# Designing a minibinder against tellurite resistance protein TerB

This site on the Bacteroidales tellurite resistance protein TerB posed a problem of mixed chemistry. Aromatic and aliphatic side chains lay among charged residues and the exposed backbone of a loop, so a binder had to cover greasy surface without leaving polar groups cut off from water and unpaired. All structures and binding outcomes described here were computed, and are plausible estimates rather than measurements.

Target sequence: MIKQDFLLVQIEELAKKLAKLLKKKETPGSNTDTLADDCYKDIHLSLQEVQNATAEELTEKVPDWELLELLVKLMLADDRINTDRQQIEKAQQLLYFVQERDRTYSFDRIALAESIRSLLTE

Starting binder sequence: ESLFMMFLRNFIRAAEDGEVTLEDVRRMKAIVEKLEREDPAYPGITPEARRRFDAIVEKYEAQQ

Modelled complex:
């Protein structure tokens, strides 16, 4: 229970920061880089580490599937990442890892998978 | 195998176990129809999954 309490707080705090980032992106011309950097920091990563690591290395650094799903959402929201096809393909790979570990169904994850597919077909 | 097919398999299992609502069934049906309209080949729904999914839709819609 004690370990799960820290993890649950980490998941909640990252989700809140991601929601704030997504809200800020609705404003034309806004810059969300600082918010994204804060999000990566919460899971002990930097933008550079996310960009340079393989999908497998990221799953080792972020083994919790709930945090990993938030990382996928963050990568797709971060314009420094979501404009690079190799990074989008890495996010897709991470989402496969999430799907293998969480046997429930999620309409949010369907929407996330479709966002990735749309970006890969541009 | 597409990510969507993996999601659909989990949904079918949950629905057969009675763990979904009519609203969820209708929502999944709409998603399947939309994806097949946009790209009939993309979802990759197997004949078995299609049969099971159709049975679920029929069962749930008949109760309403």
């Amino acid at each position: 229970m004690i370990k799960q309490d820290f993890l649950l707080v980490q998941i909640e705090e990252l989700a809140k920061k991601l929601a704030k980032l997504l809200k800020k992106k609705e404003t034309p011309g806004s810059n969300t880089d600082t918010l994204a950097d804060d999000c990566y920091k919460d899971i002990h990563l930097s933008l550079q580490e996310v960009q340079n690591a393989t999908a497998e290395e990221l799953t080792e650094k972020v083994p919790d599937w709930e945090l990993l799903e938030l990382l996928v959402k963050l990568m797709l929201a971060d314009d420094r990442i979501n404009t690079d096809r190799q990074q989008i393909e890495k996010a897709q790979q991470l989402l496969y890892f999430v799907q293998e570990r969480d046997r429930t169904y999620s309409f949010d994850r369907i929407a996330l998978a479709e966002s990735i597919r749309s970006l890969l077909t541009e | 195998e597409s990510l969507f097919m993996m999601f659909l398999r989990n949904f079918i299992r949950a629905a057969e176990d009675g763990e979904v609502t009519l609203e969820d069934v209708r929502r999944m049906k709409a998603i399947v129809e939309k994806l097949e309209r946009e790209d009939p080949a993309y979802p990759g729904i197997t004949p078995e999954a299609r049969r099971r999914f159709d049975a679920i839709v029929e069962k749930y819609e008949a109760q309403q």

The binder had 64 residues, and every residue numbered above that belongs to the target. On binder helix 1, L3 and M6 lay against target Y96, F4 and F7 against I110, and F11 and A14 against Y105. On helix 2, D24 hydrogen-bonded to Y105, while R27, M28 and I31 gathered around F107. Each design was made from, and compared with, the best one so far, called the parent.

1. Under F7H+V20A+L35S, predicted affinity hardly moved. F7 had rested on target Q99, R109, I110 and A113, whereas histidine kept I110 and met the loop, hydrogen-bonding to the S106 backbone. A20, in a binder loop, still touched Y105, but S35 on helix 2 lost leucine's contact with E114. Gains and losses may have cancelled, and the starting design remained the parent.

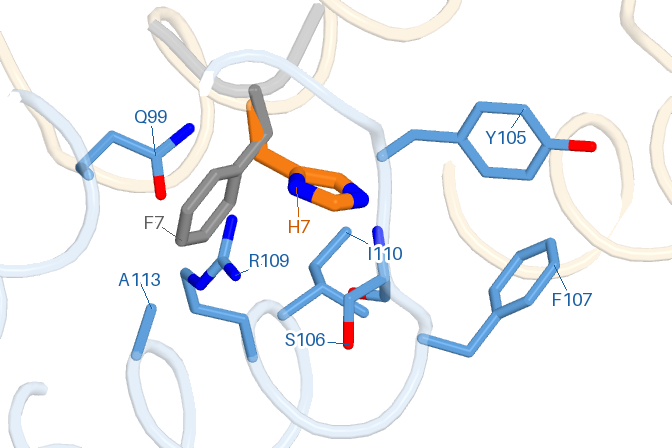
F7H, with the old side chain in gray, the new one in orange and target residues, including Q99, S106 and I110, in blue. Dashes in these pictures mark polar contacts in a single prediction; some don't hold up in repeat predictions, and the text doesn't count them.

2. When L3V+F7E+D24L was introduced, predicted binding declined sharply. No reliable bound structure emerged, so only the old contacts offered clues. Valine may have been too short to span target L95, Y96 and A113 as L3 had, and leucine could not reproduce the hydrogen bond from D24 to Y105. The part played by F7E could not be separated out.

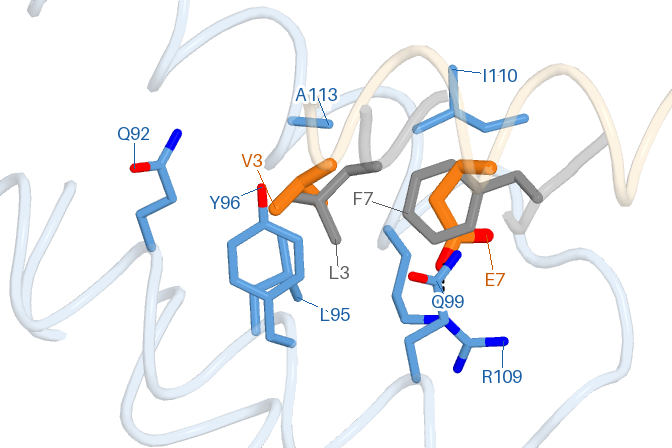
F7E and L3V with target L95, Y96, Q99, R109 and A113.

3. For F4Y+F11Y+R27S, the predicted binding outlook was strongly negative, and the binder could not be placed with confidence. F4 had touched target I110, F11 had touched Y105, and R27 had lain against F107. Added hydroxyls can be costly to bury, and serine lacks arginine's long packing surface, so any of the changes might have contributed.

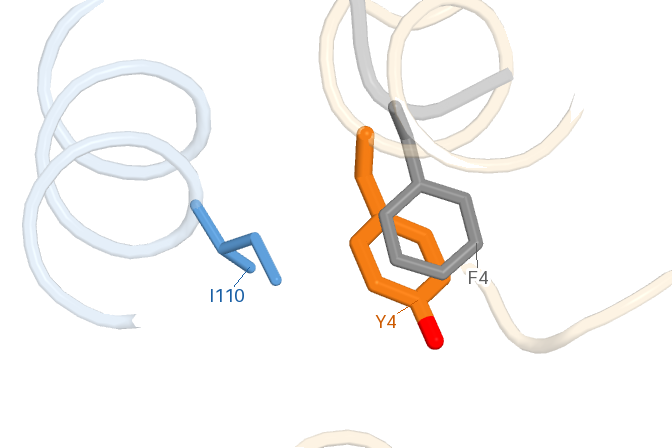
F4Y beside target I110.

4. Once the binder took on F4Y+F7L+R27K, its modelled engagement was severely impaired. These conservative-looking changes left its position on the target uncertain. Both phenylalanines had contacted target I110, and R27 had contacted F107, suggesting that shape mattered on this patch as well as chemical class.

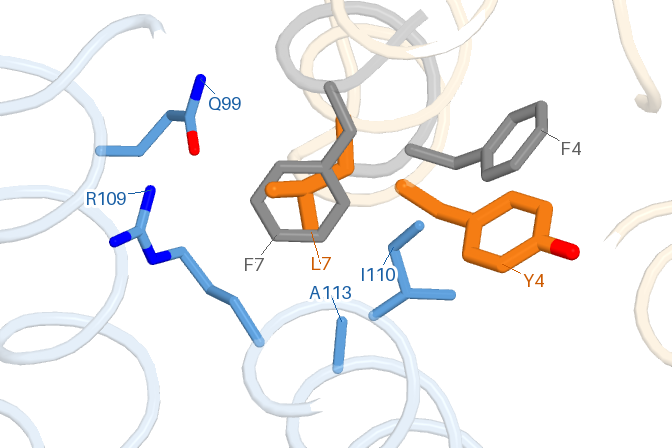
F7L and F4Y with target Q99, R109, I110 and A113.

5. Adding F7E+L35K+Y42R was predicted to make binding tighter. E7 kept most of phenylalanine's packing while gaining hydrogen bonds to target Q99 and the S106 backbone, plus a salt bridge to R109. K35 formed a salt bridge with E114, which leucine had merely touched, although it sat near the positive R117. Loop residue 42 lost its contact with R117, the L3 backbone gained a hydrogen bond to Q99, and binder E38 now lay near the like-charged E114. Supplying partners for the target's polar groups probably outweighed the costs. This design became the parent.

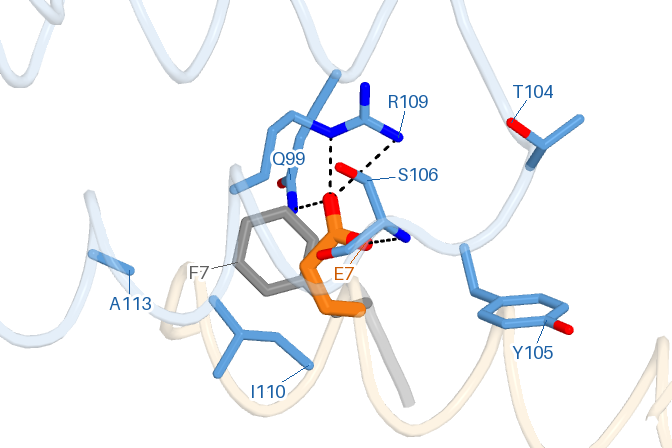
F7E with target Q99, S106, R109 and I110.

6. With E7N+A55L+Q63N, the binder was predicted to be on par with the parent, which was retained. Asparagine kept the hydrogen bonds to target Q99 and S106, but the R109 salt bridge disappeared, as did the L3 backbone bond to Q99. Positions 55 and 63, on helix 3, lay off the interface. The charge at position 7 therefore seemed dispensable.

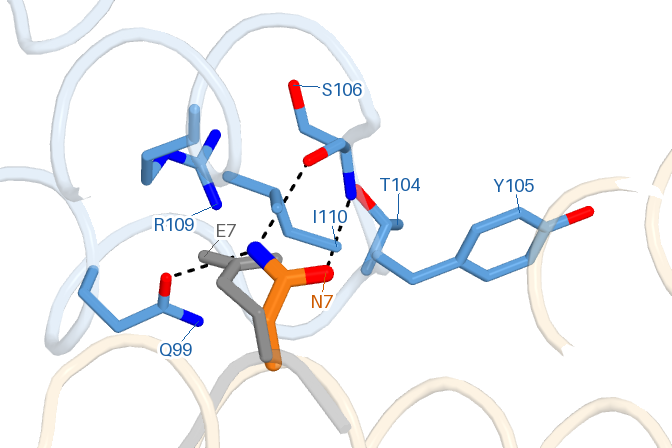
E7N with target Q99, S106 and R109.

7. Under E7N+M28F+A30K, computed affinity stayed about level. N7 made the same hydrogen bonds as in design 6. F28 preserved methionine's contacts with target F107 and I110 and also reached Y105, while K30 on helix 2 found no lasting partner. There appeared to be room for a ring at position 28, but the changes were not carried forward.

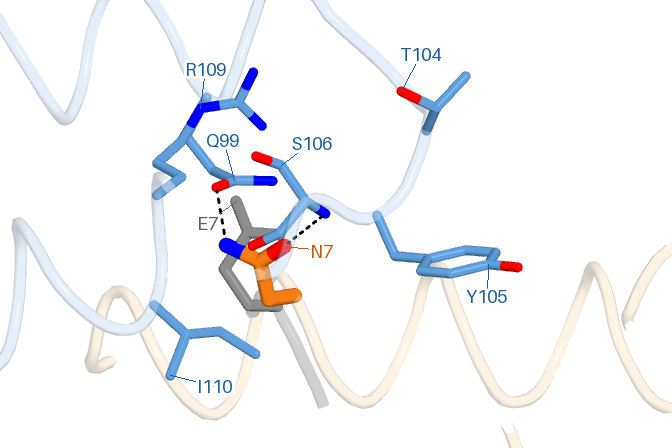
E7N with target Q99, Y105, S106 and I110.

8. When A14S+R27H+I31W entered the parent, predicted binding fell steeply. S14 only grazed target Y105, H27 stayed on F107, and W31 added A111 and E114 to isoleucine's contacts. Meanwhile, helix 1 lost the hydrogen bonds from L3 to Q99 and from N10 to the T104 backbone. The bulky tryptophan may have won local contact by shifting the rest of the binder.

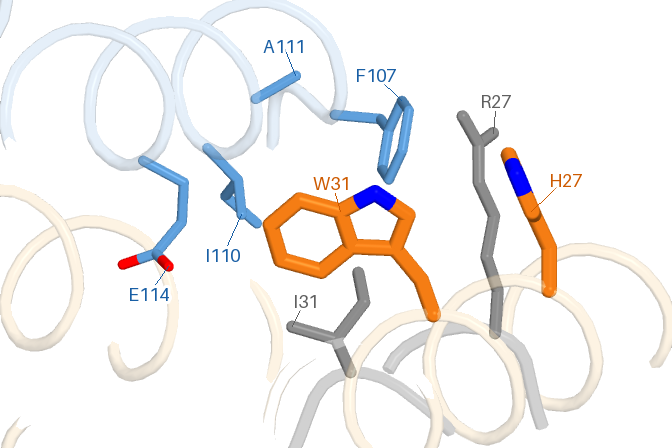
I31W and R27H with target F107, I110, A111 and E114.

9. For E7F+E23D+R27E, the computed outlook was much worse. F7 lay against target Y105, S106, F107 and I110 without glutamate's hydrogen bonds or salt bridge, and the bonds from L3 to Q99 and N10 to T104 also vanished. E27 still touched F107, and position 23 remained out of contact. Losing the polar network was a plausible cause, though the charge reversal at 27 could have contributed.

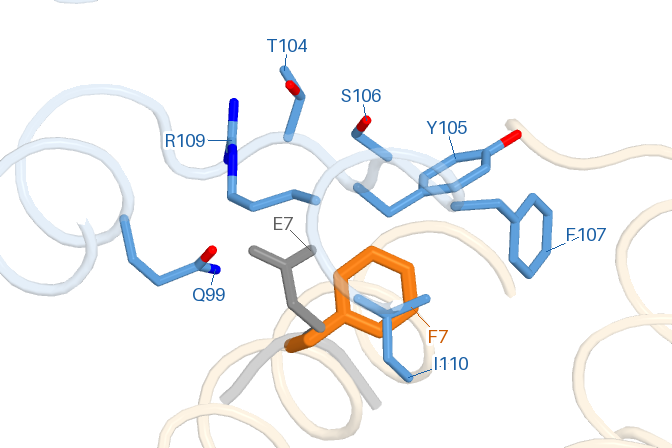
E7F with target Q99, Y105, S106, F107 and R109.

10. With E7W+R13Y+E38R in place, engagement was expected to be greatly impaired. Tryptophan retained a hydrogen bond to the target S106 backbone but gave up Q99 and R109, and binder M28 came away from F107. Y13 lost arginine's faint contact with R103. R38 replaced a likely repulsion from E114 with a salt bridge, though it approached the positive R117. That new pair apparently could not offset the disruption elsewhere.

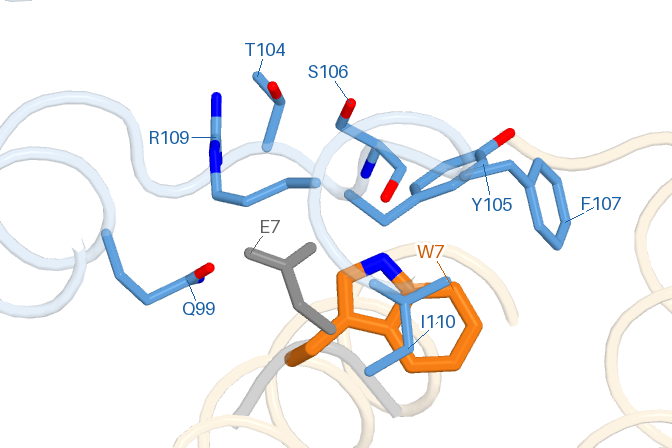
E7W with target Q99, S106, F107 and R109.

11. Adding V20E+R27L+I31L was expected to make binding far weaker, and it yielded no dependable model of the complex. V20 had rested on target Y105, so glutamate may have brought a charge into a sheltered spot. The leucines also reshaped the surface that R27 and I31 had offered to F107, and hydrophobicity alone does not guarantee a fit.

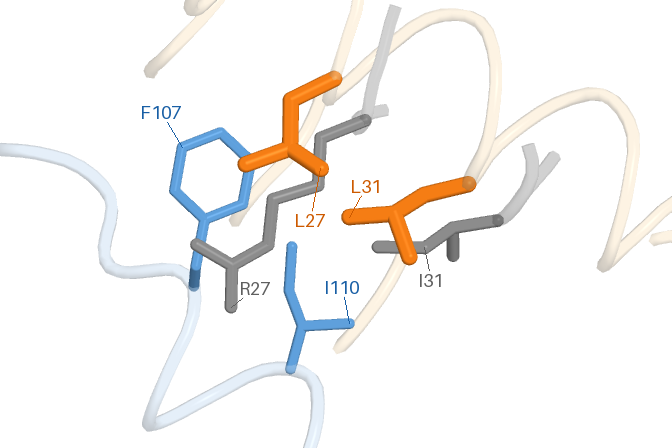
I31L and R27L with target F107 and I110.

12. With F11R+E19K+K35R, the design was predicted to be a far poorer binder than the parent, with no well-defined bound position. Arginine replaced the ring that had lain against target Y105, perhaps the most damaging step. Loop residue E19 had only brushed Y105, and R35 kept the positive charge that had paired with E114.

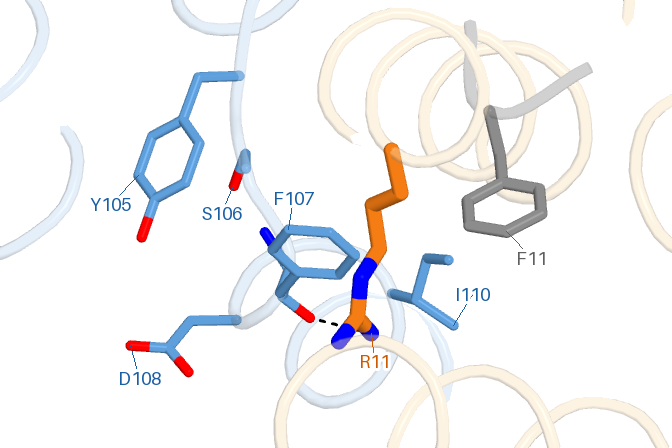
F11R with target Y105, S106, F107, D108 and I110.

13. Under L3T+F4Y+R27Y, predicted affinity dropped a long way, and the new contacts could not be trusted. L3 had nestled among target L95, Y96, Q99 and A113, a surface that the smaller, polar threonine would probably cover poorly. As in designs 3 and 4, F4Y came with a replacement of R27, leaving their effects at I110 and F107 entangled.

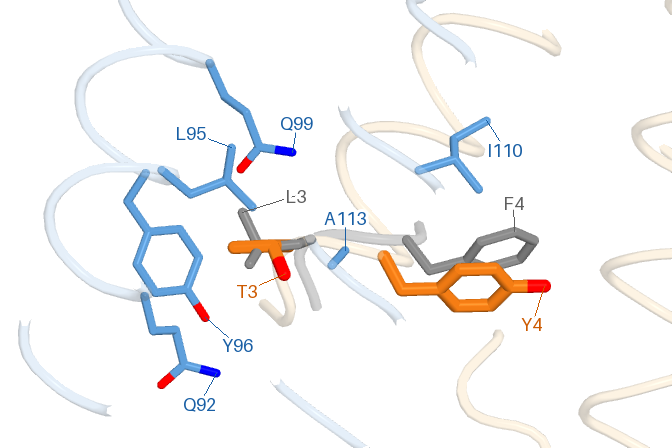
L3T and F4Y with target L95, Y96, I110 and A113.

14. When L3K+F11L+M28R was introduced, modelled binding declined drastically, and no convincing arrangement was found. Charges now stood where L3 had covered target L95 and Y96 and where M28 had covered F107 and I110. Stripping water from those charges would presumably be expensive, and F11L also removed an aromatic partner for Y105.

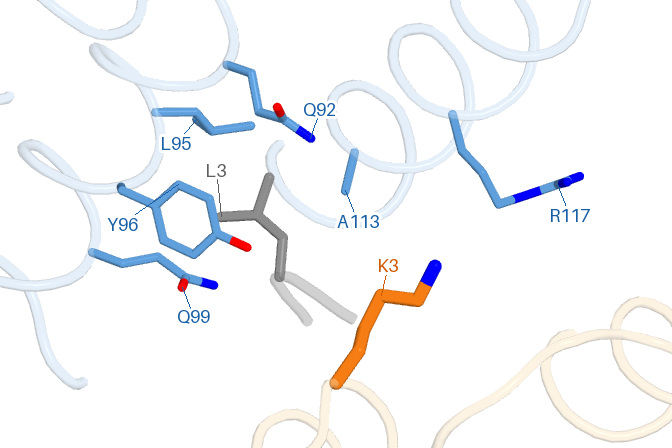
L3K, laid onto the parent's pose, with target L95, Y96, A113 and R117.

15. For M6I+F11Y+R27F, the predicted outlook was negative. I6 still met target Y96 and Q99, Y11 still met Y105, and F27 still met F107. Binder L3 even gained a contact with I116. The contacts did not explain this decline.

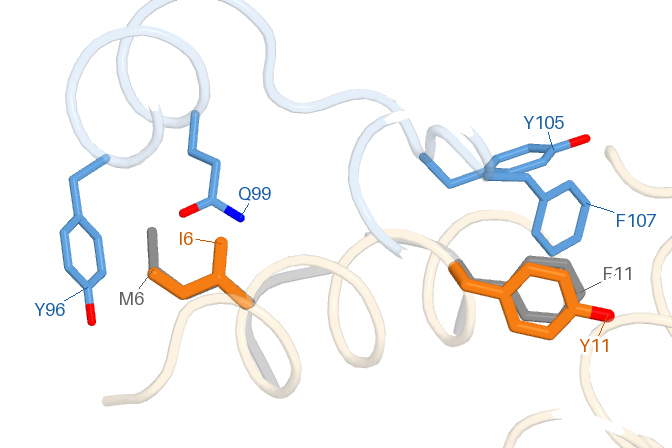
M6I and F11Y with target Y96, Q99, Y105 and F107.

16. Once the binder took on E7Q+A30K+G44E, its predicted engagement was enhanced. Glutamine, with the same reach as glutamate, kept the hydrogen bonds to target Q99 and the S106 backbone and the packing against Q99, R109 and I110, giving up only the salt bridge. A neutral amide may have been cheaper to bury. Neither K30 nor loop residue E44 made lasting contact with the target, but indirect effects could not be excluded. All three changes passed into the new parent.

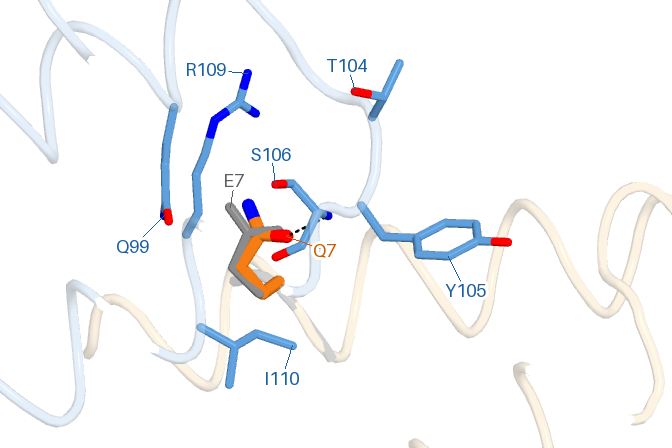
E7Q with target Q99, S106, R109 and I110.

17. Adding Q7F+R27E+M28F was predicted to make binding much weaker, and the bound geometry became uncertain. Phenylalanine could not supply glutamine's hydrogen bonds to target Q99 and S106, and R27E reversed a charge beside F107. Because M28F had been tolerated in design 7, suspicion fell on F7 and E27, which had also appeared together in design 9.

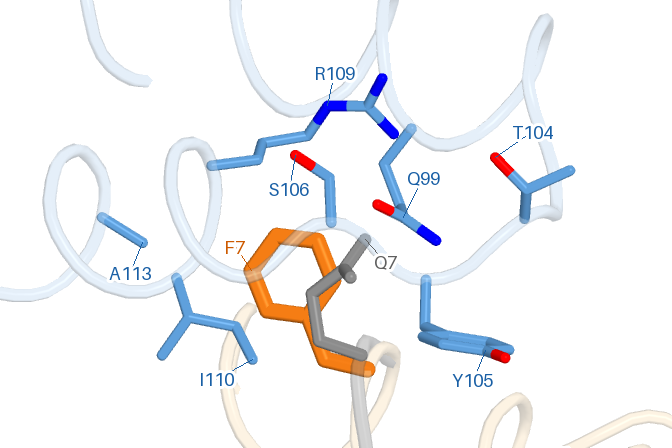
Q7F with target Q99, S106, R109 and I110.

18. With Q7R+D24E+M28L, the design was expected to bind far less well than the parent, and it could not be positioned reliably. Arginine would have put a long, positive side chain near target R109. Lengthening D24 may have spoiled its hydrogen bond to Y105, and branched leucine may have fitted F107 and I110 less readily than flexible methionine.

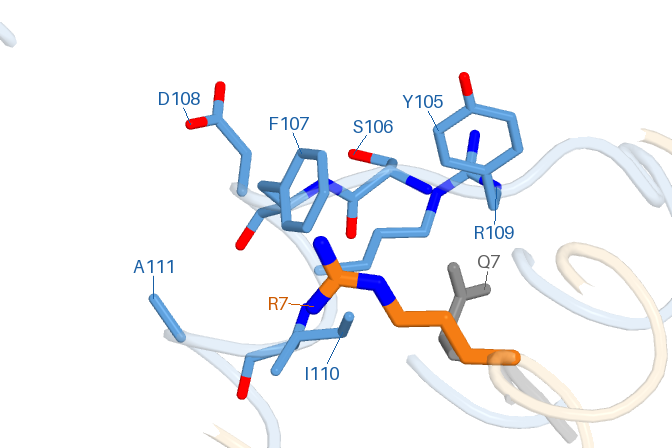
Q7R, laid onto the parent's pose, with target Y105, S106, F107, R109 and I110.

19. Under M6N+F11Y+K35W, computed affinity moved sharply downward. N6 kept target Q99 but lost Y96, Y11 stayed on Y105, and W35 lay against E114 and R117 without a salt bridge. Although Q7 gained a hydrogen bond to the T104 backbone, binder E1 and L3 lost their backbone bonds to Y96 and Q99, and F4 left I110. The start of helix 1 seemed to have loosened.

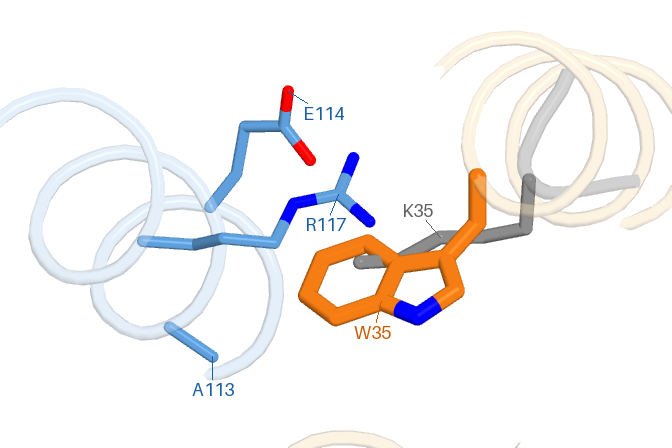
K35W with target A113, E114 and R117.

The best overall was design 16, which carried F7Q+A30K+L35K+Y42R+G44E relative to the start. It was predicted to bind far better than the starting design, and its interface was modelled with confidence.

Final binder sequence: ESLFMMQLRNFIRAAEDGEVTLEDVRRMKKIVEKKEREDPARPEITPEARRRFDAIVEKYEAQQ

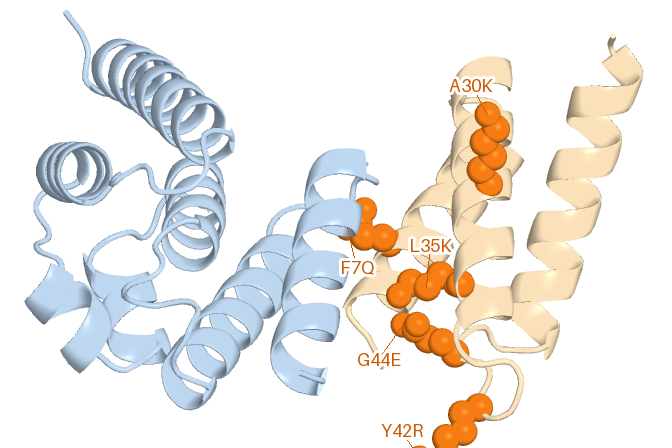
The whole final complex, with the target in pale blue, the binder in pale orange and side chains that differ from the start as orange spheres.

Taken together, the predictions favored a polar side chain at binder position 7, able to hydrogen-bond to both target Q99 and the S106 backbone. Glutamine appeared in the best design, and glutamate and asparagine also served, whereas designs replacing glutamate or glutamine with phenylalanine, tryptophan or arginine fared badly. Lysine at 35, opposite target E114, accompanied the first improvement. Because changes always came in groups, these preferences remain inferences.

Around that polar centre, the predictions favored the original packing: hydrophobic L3 and M6 against target Y96, F4 against I110, F11 and small nonpolar residues at 14 and 20 against Y105, and M28 (or phenylalanine) and I31 against F107 and I110. They also favored keeping the short hydrogen-bonding side chains N10 and D24 facing the target loop, and R27 alongside F107. Every design that replaced L3, F4, F11, D24, R27 or I31 lost ground, even when the swap looked conservative. The changes to avoid appeared to be charges or hydroxyls in the nonpolar contacts, and extra bulk that gained local contact at the expense of hydrogen bonds along helix 1.